# A nanobody on the helical face of a nucleotidyl transferase domain

The surface this nanobody covers is one side of a helix near the target's N-terminus, together with neighbouring loops and strand residues. The target is a polymerase nucleotidyl transferase domain-containing protein from Actinomycetes, possibly just one domain of it. All structures and binding effects here are inferred by computation, not observed.

Target sequence: MSGPEQPGRPSPRRIAEVDAFVQRIARWAADRADIVGLLLVGSFARDTAGPDSDVDIVLLTTDEPRYLDGAWAVDLRLGRLVRTRSWGPITELRYATASGLEVEMGIGSPGWAATDPVDPGTHRVVTDGARVLHDPAGMLAELLAACHAEGRRRT

Starting nanobody: QVQLVESGGGVVQTGDSLMLSCTVSGHNFSTSSMGWFRQTPRKQREFVAAIMGLTGRTIYGNSVKGRFTVSRDNAKNMVYLRMNSLKPEDTAVYFCAVWDESGEDPSVETDYAYWGQGTQVTVSS

Folding the sequences together gives this model.
Amino acid sequence: MSGPEQPGRPSPRRIAEVDAFVQRIARWAADRADIVGLLLVGSFARDTAGPDSDVDIVLLTTDEPRYLDGAWAVDLRLGRLVRTRSWGPITELRYATASGLEVEMGIGSPGWAATDPVDPGTHRVVTDGARVLHDPAGMLAELLAACHAEGRRRT
Amino acid sequence: QVQLVESGGGVVQTGDSLMLSCTVSGHNFSTSSMGWFRQTPRKQREFVAAIMGLTGRTIYGNSVKGRFTVSRDNAKNMVYLRMNSLKPEDTAVYFCAVWDESGEDPSVETDYAYWGQGTQVTVSS
Repeated sequence: MSGPEQPGRPSPRRIAEVDAFVQRIARWAADRADIVGLLLVGSFARDTAGPDSDVDIVLLTTDEPRYLDGAWAVDLRLGRLVRTRSWGPITELRYATASGLEVEMGIGSPGWAATDPVDPGTHRVVTDGARVLHDPAGMLAELLAACHAEGRRRT
Repeated sequence: QVQLVESGGGVVQTGDSLMLSCTVSGHNFSTSSMGWFRQTPRKQREFVAAIMGLTGRTIYGNSVKGRFTVSRDNAKNMVYLRMNSLKPEDTAVYFCAVWDESGEDPSVETDYAYWGQGTQVTVSS
């Protein structure tokens, strides 16, 4: 191993840190029956992340109130809650971890992933780049398939 | 029990391409991060490439960047290393390895838990 990190890309250690976090949240979600989907979105899903990029995750749950106060995040070692904001049907919680990595958790209901019809905002998020992390009932797989089929109609 | 078996090595000419495969048996392959290392006589193992388990991000050693591509097929429990524009300096035994979930740096060999037996690649001038 030699040479410096490439400018404009995360370090190997940051890349591994993000994957470890994503694996931790996926394992945590698998033990919670109310969590029906986890989706990685944003620059890490598109492979366009830079050294300062945050991690963006959509968490779909049948019990949104459980996640809106941020207390649940201790189990995931997300660090300090920096802000909460509404973003259409999603409540976005932003955390700053001890390493300086920032994580945005978008909390929404299963309806966010509906395919009859697909919401235009959801379609945009998915087609910009998304990776399924947890999908026990196949709901996100159906959403991704629906978004790709619709995309071929556009000019 | 995790077992790794590399294949696809052989003797090729400078400028040729070659694809190595690693078959992985174990319960967590689809979420396991994987690495490729190589070793020549009288040198420590050199990091070649890694692919992360869930994010799918890839990392390359500087000597192979732009020439080698790591990929995976979770349905087949396989990880691949496509090697293009091969040089005599690429001659080595190539090993695949499974990331240690407590590891911090994918380029550091001691952060990997399980190793294959290796496959020889020889590049003639």

Residues are numbered sequentially along each chain, with no antibody numbering scheme. Each mutant is made from, and compared with, the working design, meaning the best so far.

## CDR loops along the helix

What does S33T+T55D, in the binder's CDR1 and CDR2, do to the starting design? It gives a far poorer predicted binder, with no reliable placement on the target. Binder S33 and T55 both hydrogen-bond to target D19, and T55 also lies against target V22. Aspartate at 55 would bring a negative charge up to D19, while threonine at 33 adds a methyl group. Repulsion is a plausible cause, though the swaps are not tested separately.

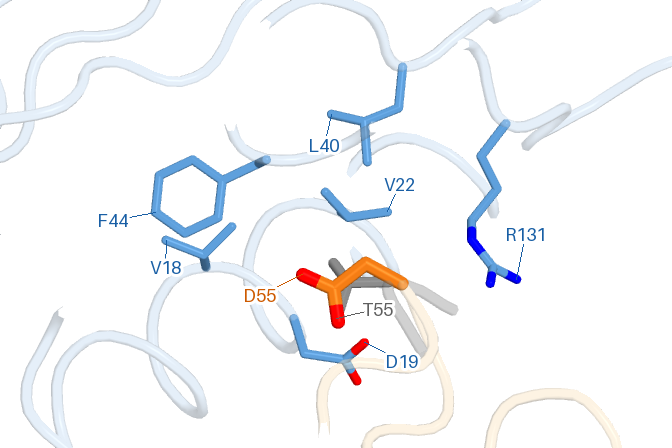
T55D, laid onto the earlier design's pose near target D19, V22 and R131, with the old side chain gray, the new one orange and target residues blue. Throughout, dashed lines are the polar contacts of just the one model drawn; the text follows the consensus of the predictions, so the two can differ.

How does T31S+G53N+D105E, one swap in each CDR, fare? This mutant is also a much poorer predicted binder and finds no convincing pose. In the starting design, the backbones of binder T31 and G53 hydrogen-bond to target Q23 and D19 respectively, and binder D105 forms a salt bridge with target R13. Asparagine may crowd the CDR2 turn, or glutamate may overreach R13, but no single swap can be blamed.

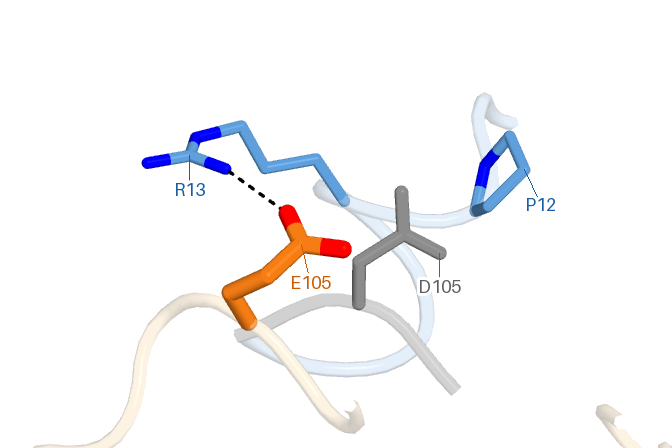
D105E beside target P12 and R13.

What follows from L54R+G56S+T58L, all in CDR2? The result is a better predicted binder, and it becomes the working design. Binder R54 keeps leucine's backbone bond to target D19 and its contact with V22 and Q23. It adds a hydrogen bond to Q23 but lets go of R131 and L133. Binder S56 hydrogen-bonds to target R131, which glycine only grazed. Binder L58 is as peripheral as the threonine was, and binder R57 gains a bond to the backbone of target S43. The new polar contacts may explain the gain, with the credit shared.

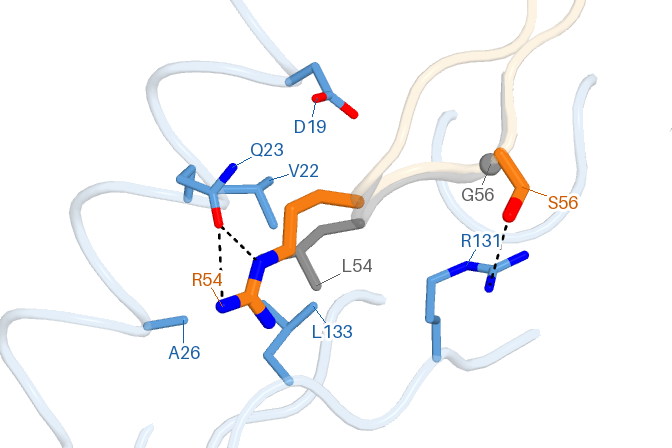
L54R and G56S with target D19, V22, Q23 and R131.

What about T55R+R57L in CDR2, together with S107N in CDR3? A far poorer predicted binder emerges, lacking a dependable pose. The swaps remove binder T55's hydroxyl from beside target D19 and rule out binder R57's salt bridge to target D47. Binder S107 has no lasting contact to lose. Arginine could in principle pair with D19, but it may be too long for the space threonine occupies.

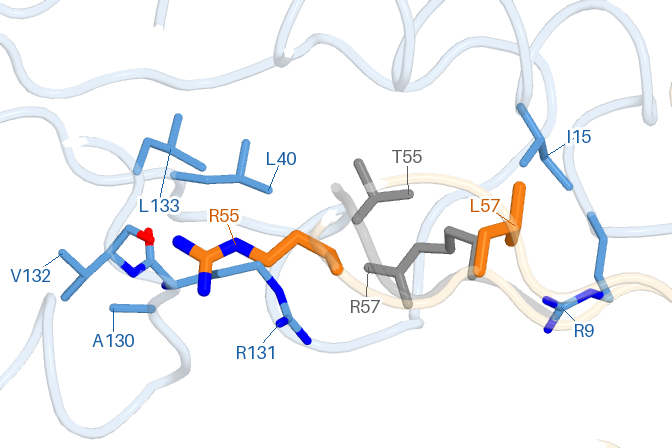
T55R and R57L, laid onto the earlier design's pose, with target I15, L40 and R131.

## Around the helix's first turn

What happens with S107Y alone, in CDR3? It makes a much poorer predicted binder that cannot be placed with confidence. Binder S107 makes no steady contact with the target, so the contacts do not explain this. A large ring might disturb the shape of CDR3 or crowd the target's N-terminal segment.

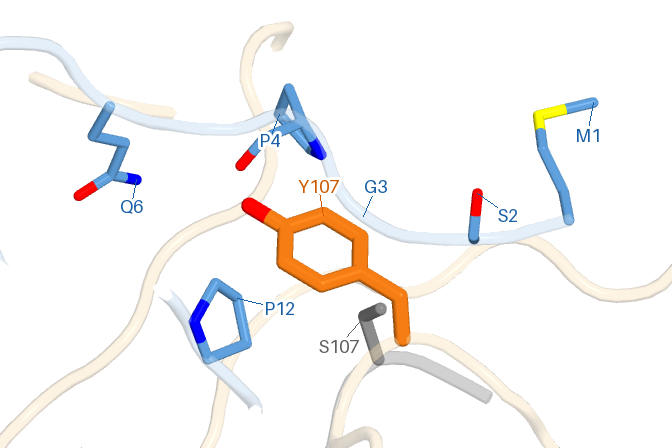
S107Y, laid onto the earlier design's pose, near target S2, Q6 and P12.

How does the model respond to I59V, at the end of CDR2? The mutant is a far poorer predicted binder, without a trustworthy pose. Binder I59 rests on target P12 and I15, a nonpolar patch at the start of the helix. Valine is similar in character but one carbon shorter, which suggests that filling this spot takes isoleucine's full reach.

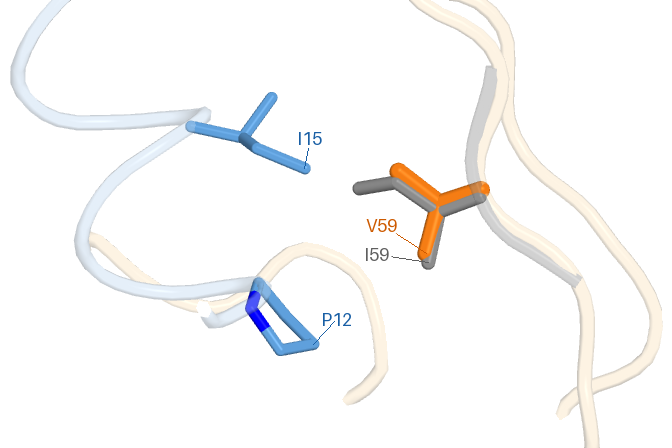
I59V, laid onto the earlier design's pose, with target P12 and I15.

Where does G53R+S107A, in CDR2 and CDR3, lead? It leads to a much poorer predicted binder and an unresolved placement. In the working design, binder G53 only brushes target D19, and binder S107 has no stable partner. Arginine's charge would suit D19, but its bulk may not fit a turn lying so near the helix. The loss of the hydroxyl at 107 could also contribute.

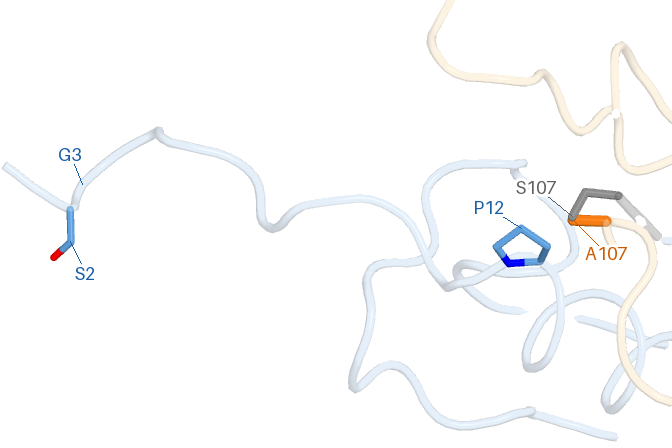
S107A near target S2, G3 and P12.

## The CDR2 turn and CDR3

What comes of R54Y+L58T, which restores the original residue at 58? This is a better predicted binder and takes over as the working design, now L54Y+G56S relative to the start. Binder Y54 keeps the backbone bond to target D19 and the contact with V22 and Q23, although arginine's hydrogen bond to Q23 goes. Position 58 stays marginal. Binder R57 loses its bond to target S43 and its packing against F44, and sits near the like charge of R131. These changes do not explain the gain. A rigid ring may cover the helix better than a flexible, charged chain, but the reversion at 58 could matter too.

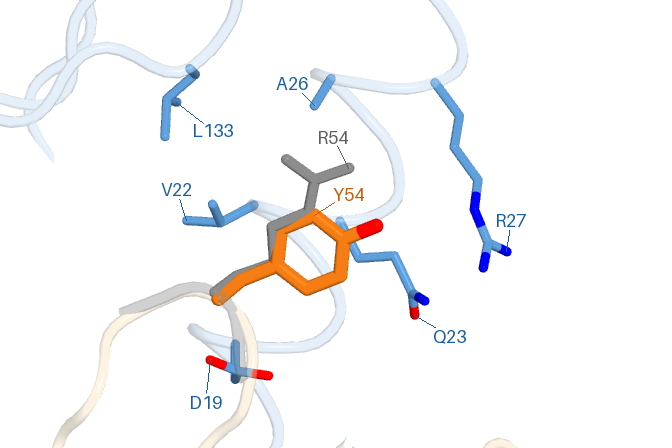
R54Y with target D19, V22, Q23 and A26.

What is the effect of P106V in CDR3? The swap yields a far poorer predicted binder, for which no credible pose appears. Binder P106 nestles against target P12 and A16. Valine is nonpolar too, so the likelier loss is proline's ring, which both fixes the backbone and offers a compact surface to the helix.

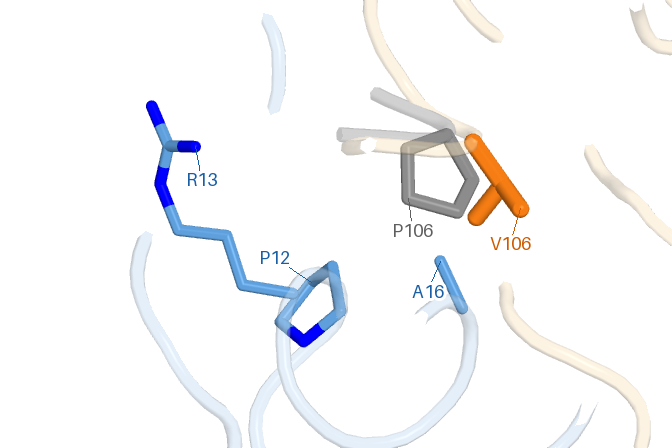
P106V with target P12, R13 and A16.

And Y54L, returning this CDR2 position to leucine? Leucine gives a poorer predicted binder. Like tyrosine, it bonds to target D19 through its backbone and touches V22 and Q23. Elsewhere, binder T31 gains a backbone bond to target Q23, while binder R57 loses its bond to the F44 backbone and moves away from R131. This single swap shows that tyrosine is preferred to leucine here, though their matching contacts do not show why.

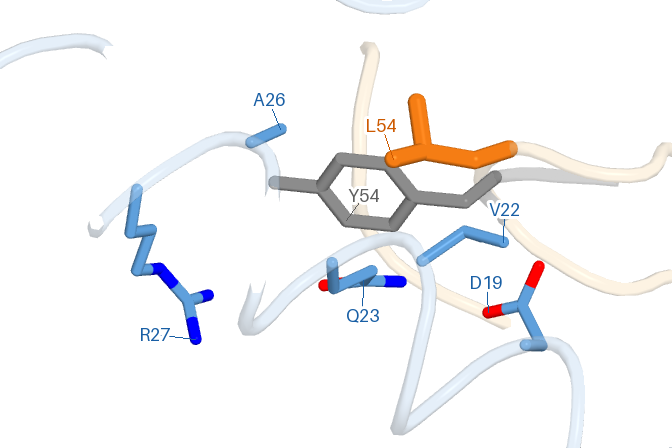
Y54L with target D19, V22 and Q23.

How does T55W+T58K+D105I, spanning CDR2 and CDR3, compare? It is a much poorer predicted binder, with no settled position on the target. Binder T55 hydrogen-bonds to target D19 and, through its backbone, to R131, an arrangement tryptophan probably has no room to keep. Lysine at 58 brings positive charge near target R9, and isoleucine at 105 replaces an acid lying against target R13. Any of these could contribute.

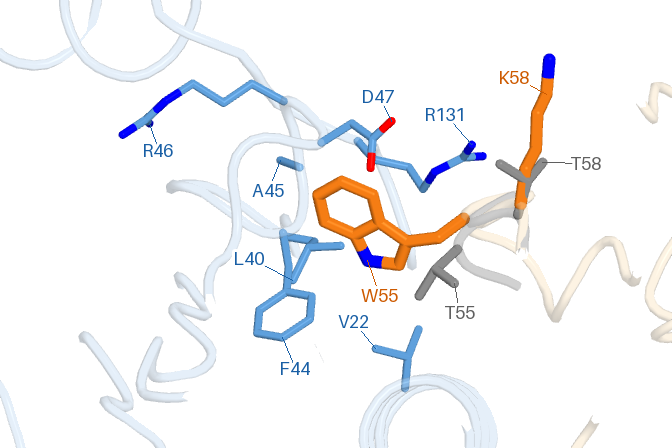
T55W and T58K, laid onto the earlier design's pose, with target V22, F44, D47 and R131.

What does G53A+Y54M+E104P, again in CDR2 and CDR3, bring? The mutant is about as good a predicted binder as the working design, which stays in place. Binder A53 skims target D19 as glycine does. Binder M54 retains the contacts of tyrosine and also leans on D19. Binder P104 trades a salt bridge with target R13 for simple packing, and binder M52 loses touch with target A16. The set is tolerated, although gains and losses may be cancelling.

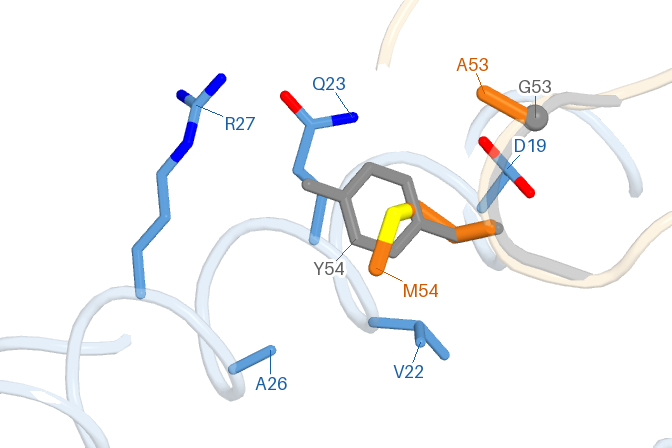
G53A and Y54M with target D19, V22 and Q23.

What about M52L, near the start of CDR2? A far poorer predicted binder results, and its pose is uncertain. Binder M52 stretches across target I15, A16 and D19. Leucine has a similar volume but is branched and shorter, so this shallow surface seems to need methionine's slender, flexible chain.

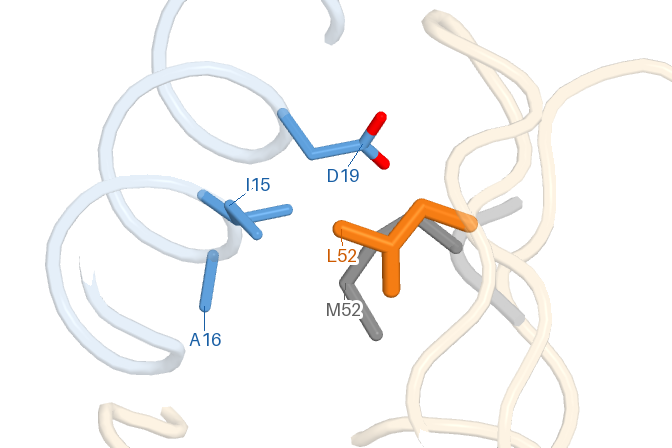
M52L with target I15, A16 and D19.

## CDR2 and the neighbouring target surface

What does R57S do in CDR2? It produces a far better predicted binder, which becomes the working design. Binder R57 forms a salt bridge with target D47 and bonds to the F44 backbone, but it also lies close to the positive R131. Serine gives all this up and only grazes I15, F44 and D47. Its neighbours gain: binder Y54 reaches target A26, T55 meets L40, and the backbone of T58 bonds to D47. Removing a bulky, partly repelled side chain appears to let the whole loop sit closer.

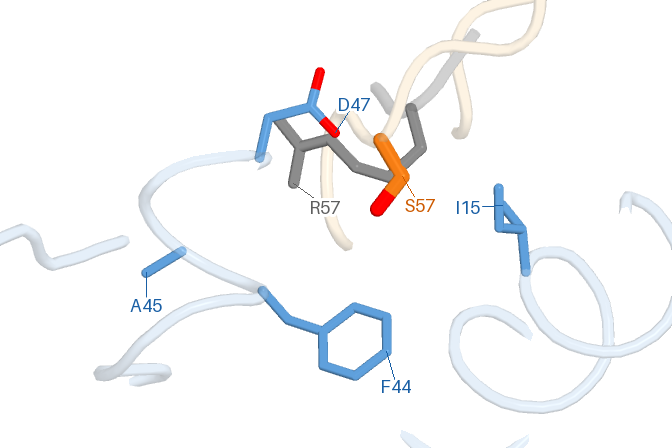
R57S with target I15, F44 and D47.

How does S56G+S57I+E104P, in CDR2 and CDR3, turn out? This one is a poorer predicted binder. Binder I57 gains packing against target I15 and F44, but G56 cannot keep serine's hydrogen bond to target R131, and P104 again replaces the R13 salt bridge with packing. Binder T55 loses target L40, and binder E101 loses a salt bridge with target R27. Since E104P also appears in a neutral mutant, the CDR2 swaps are the likelier cause, though neither is isolated.

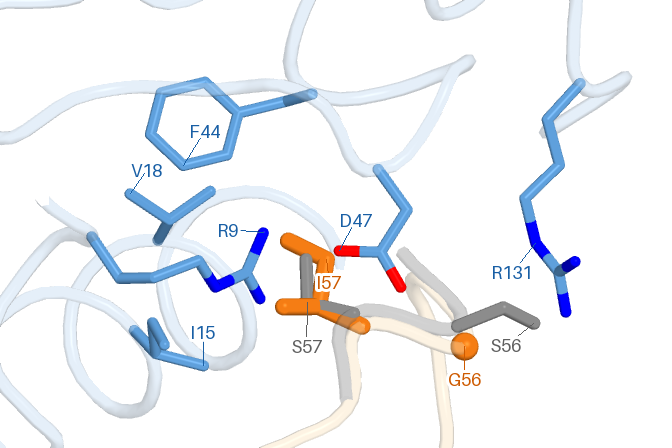
S56G and S57I with target I15, F44, D47 and R131.

What is the outcome of Y54F+S107G, in CDR2 and CDR3? The pair makes a poorer predicted binder. Binder F54 holds on to target D19, V22 and Q23 but no longer reaches A26, and G107 loses serine's faint contact with target P12. Tyrosine's extra length may help, or glycine may loosen CDR3. This mutant cannot separate the two.

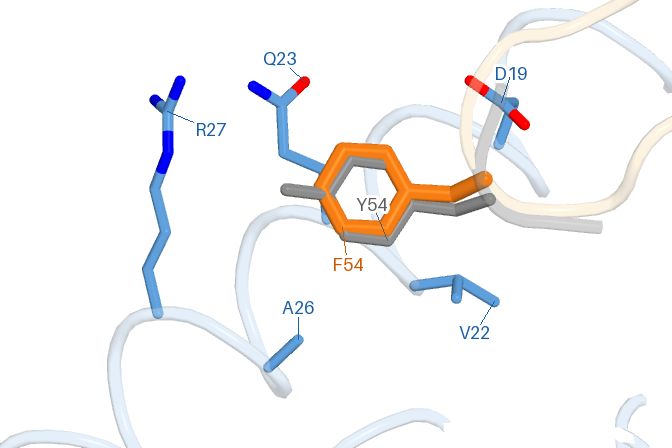
Y54F with target V22, Q23 and A26.

## The interface as a whole

The best design carries L54Y+G56S+R57S. It is a far better predicted binder than the start, and its interface is modelled with confidence.

Its sequence is: QVQLVESGGGVVQTGDSLMLSCTVSGHNFSTSSMGWFRQTPRKQREFVAAIMGYTSSTIYGNSVKGRFTVSRDNAKNMVYLRMNSLKPEDTAVYFCAVWDESGEDPSVETDYAYWGQGTQVTVSS

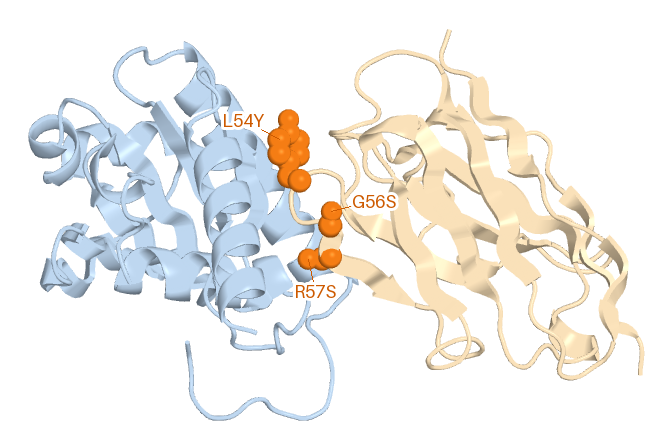
The final complex, with the target pale blue, the binder pale orange and the side chains that differ from the start as orange spheres.

The predictions favor a CDR2 that fits closely around target D19. Binder T55 supplies a small hydroxyl side chain for D19 and packs against V22 and L40, and S56 hydrogen-bonds to R131. At binder 54, tyrosine covers target V22, Q23 and A26, with methionine a possible alternative. Binder 57 does best as a small serine, which seems to let T58 reach target R9 and D47.

Near the start of the helix, the model favors exact nonpolar shapes: binder M52, I59 and P106 over target P12, I15 and A16. Binder acids E101, E104 and D105 meet target R27 and R13, though the bridge from E104 may be dispensable.

The predictions argue against even conservative swaps at binder 52, 59 and 106, against arginine at 57, and against tyrosine at 107. On weaker evidence from combined swaps, they also favor leaving S107 alone, keeping 53 small, and avoiding bulk or charge at 55.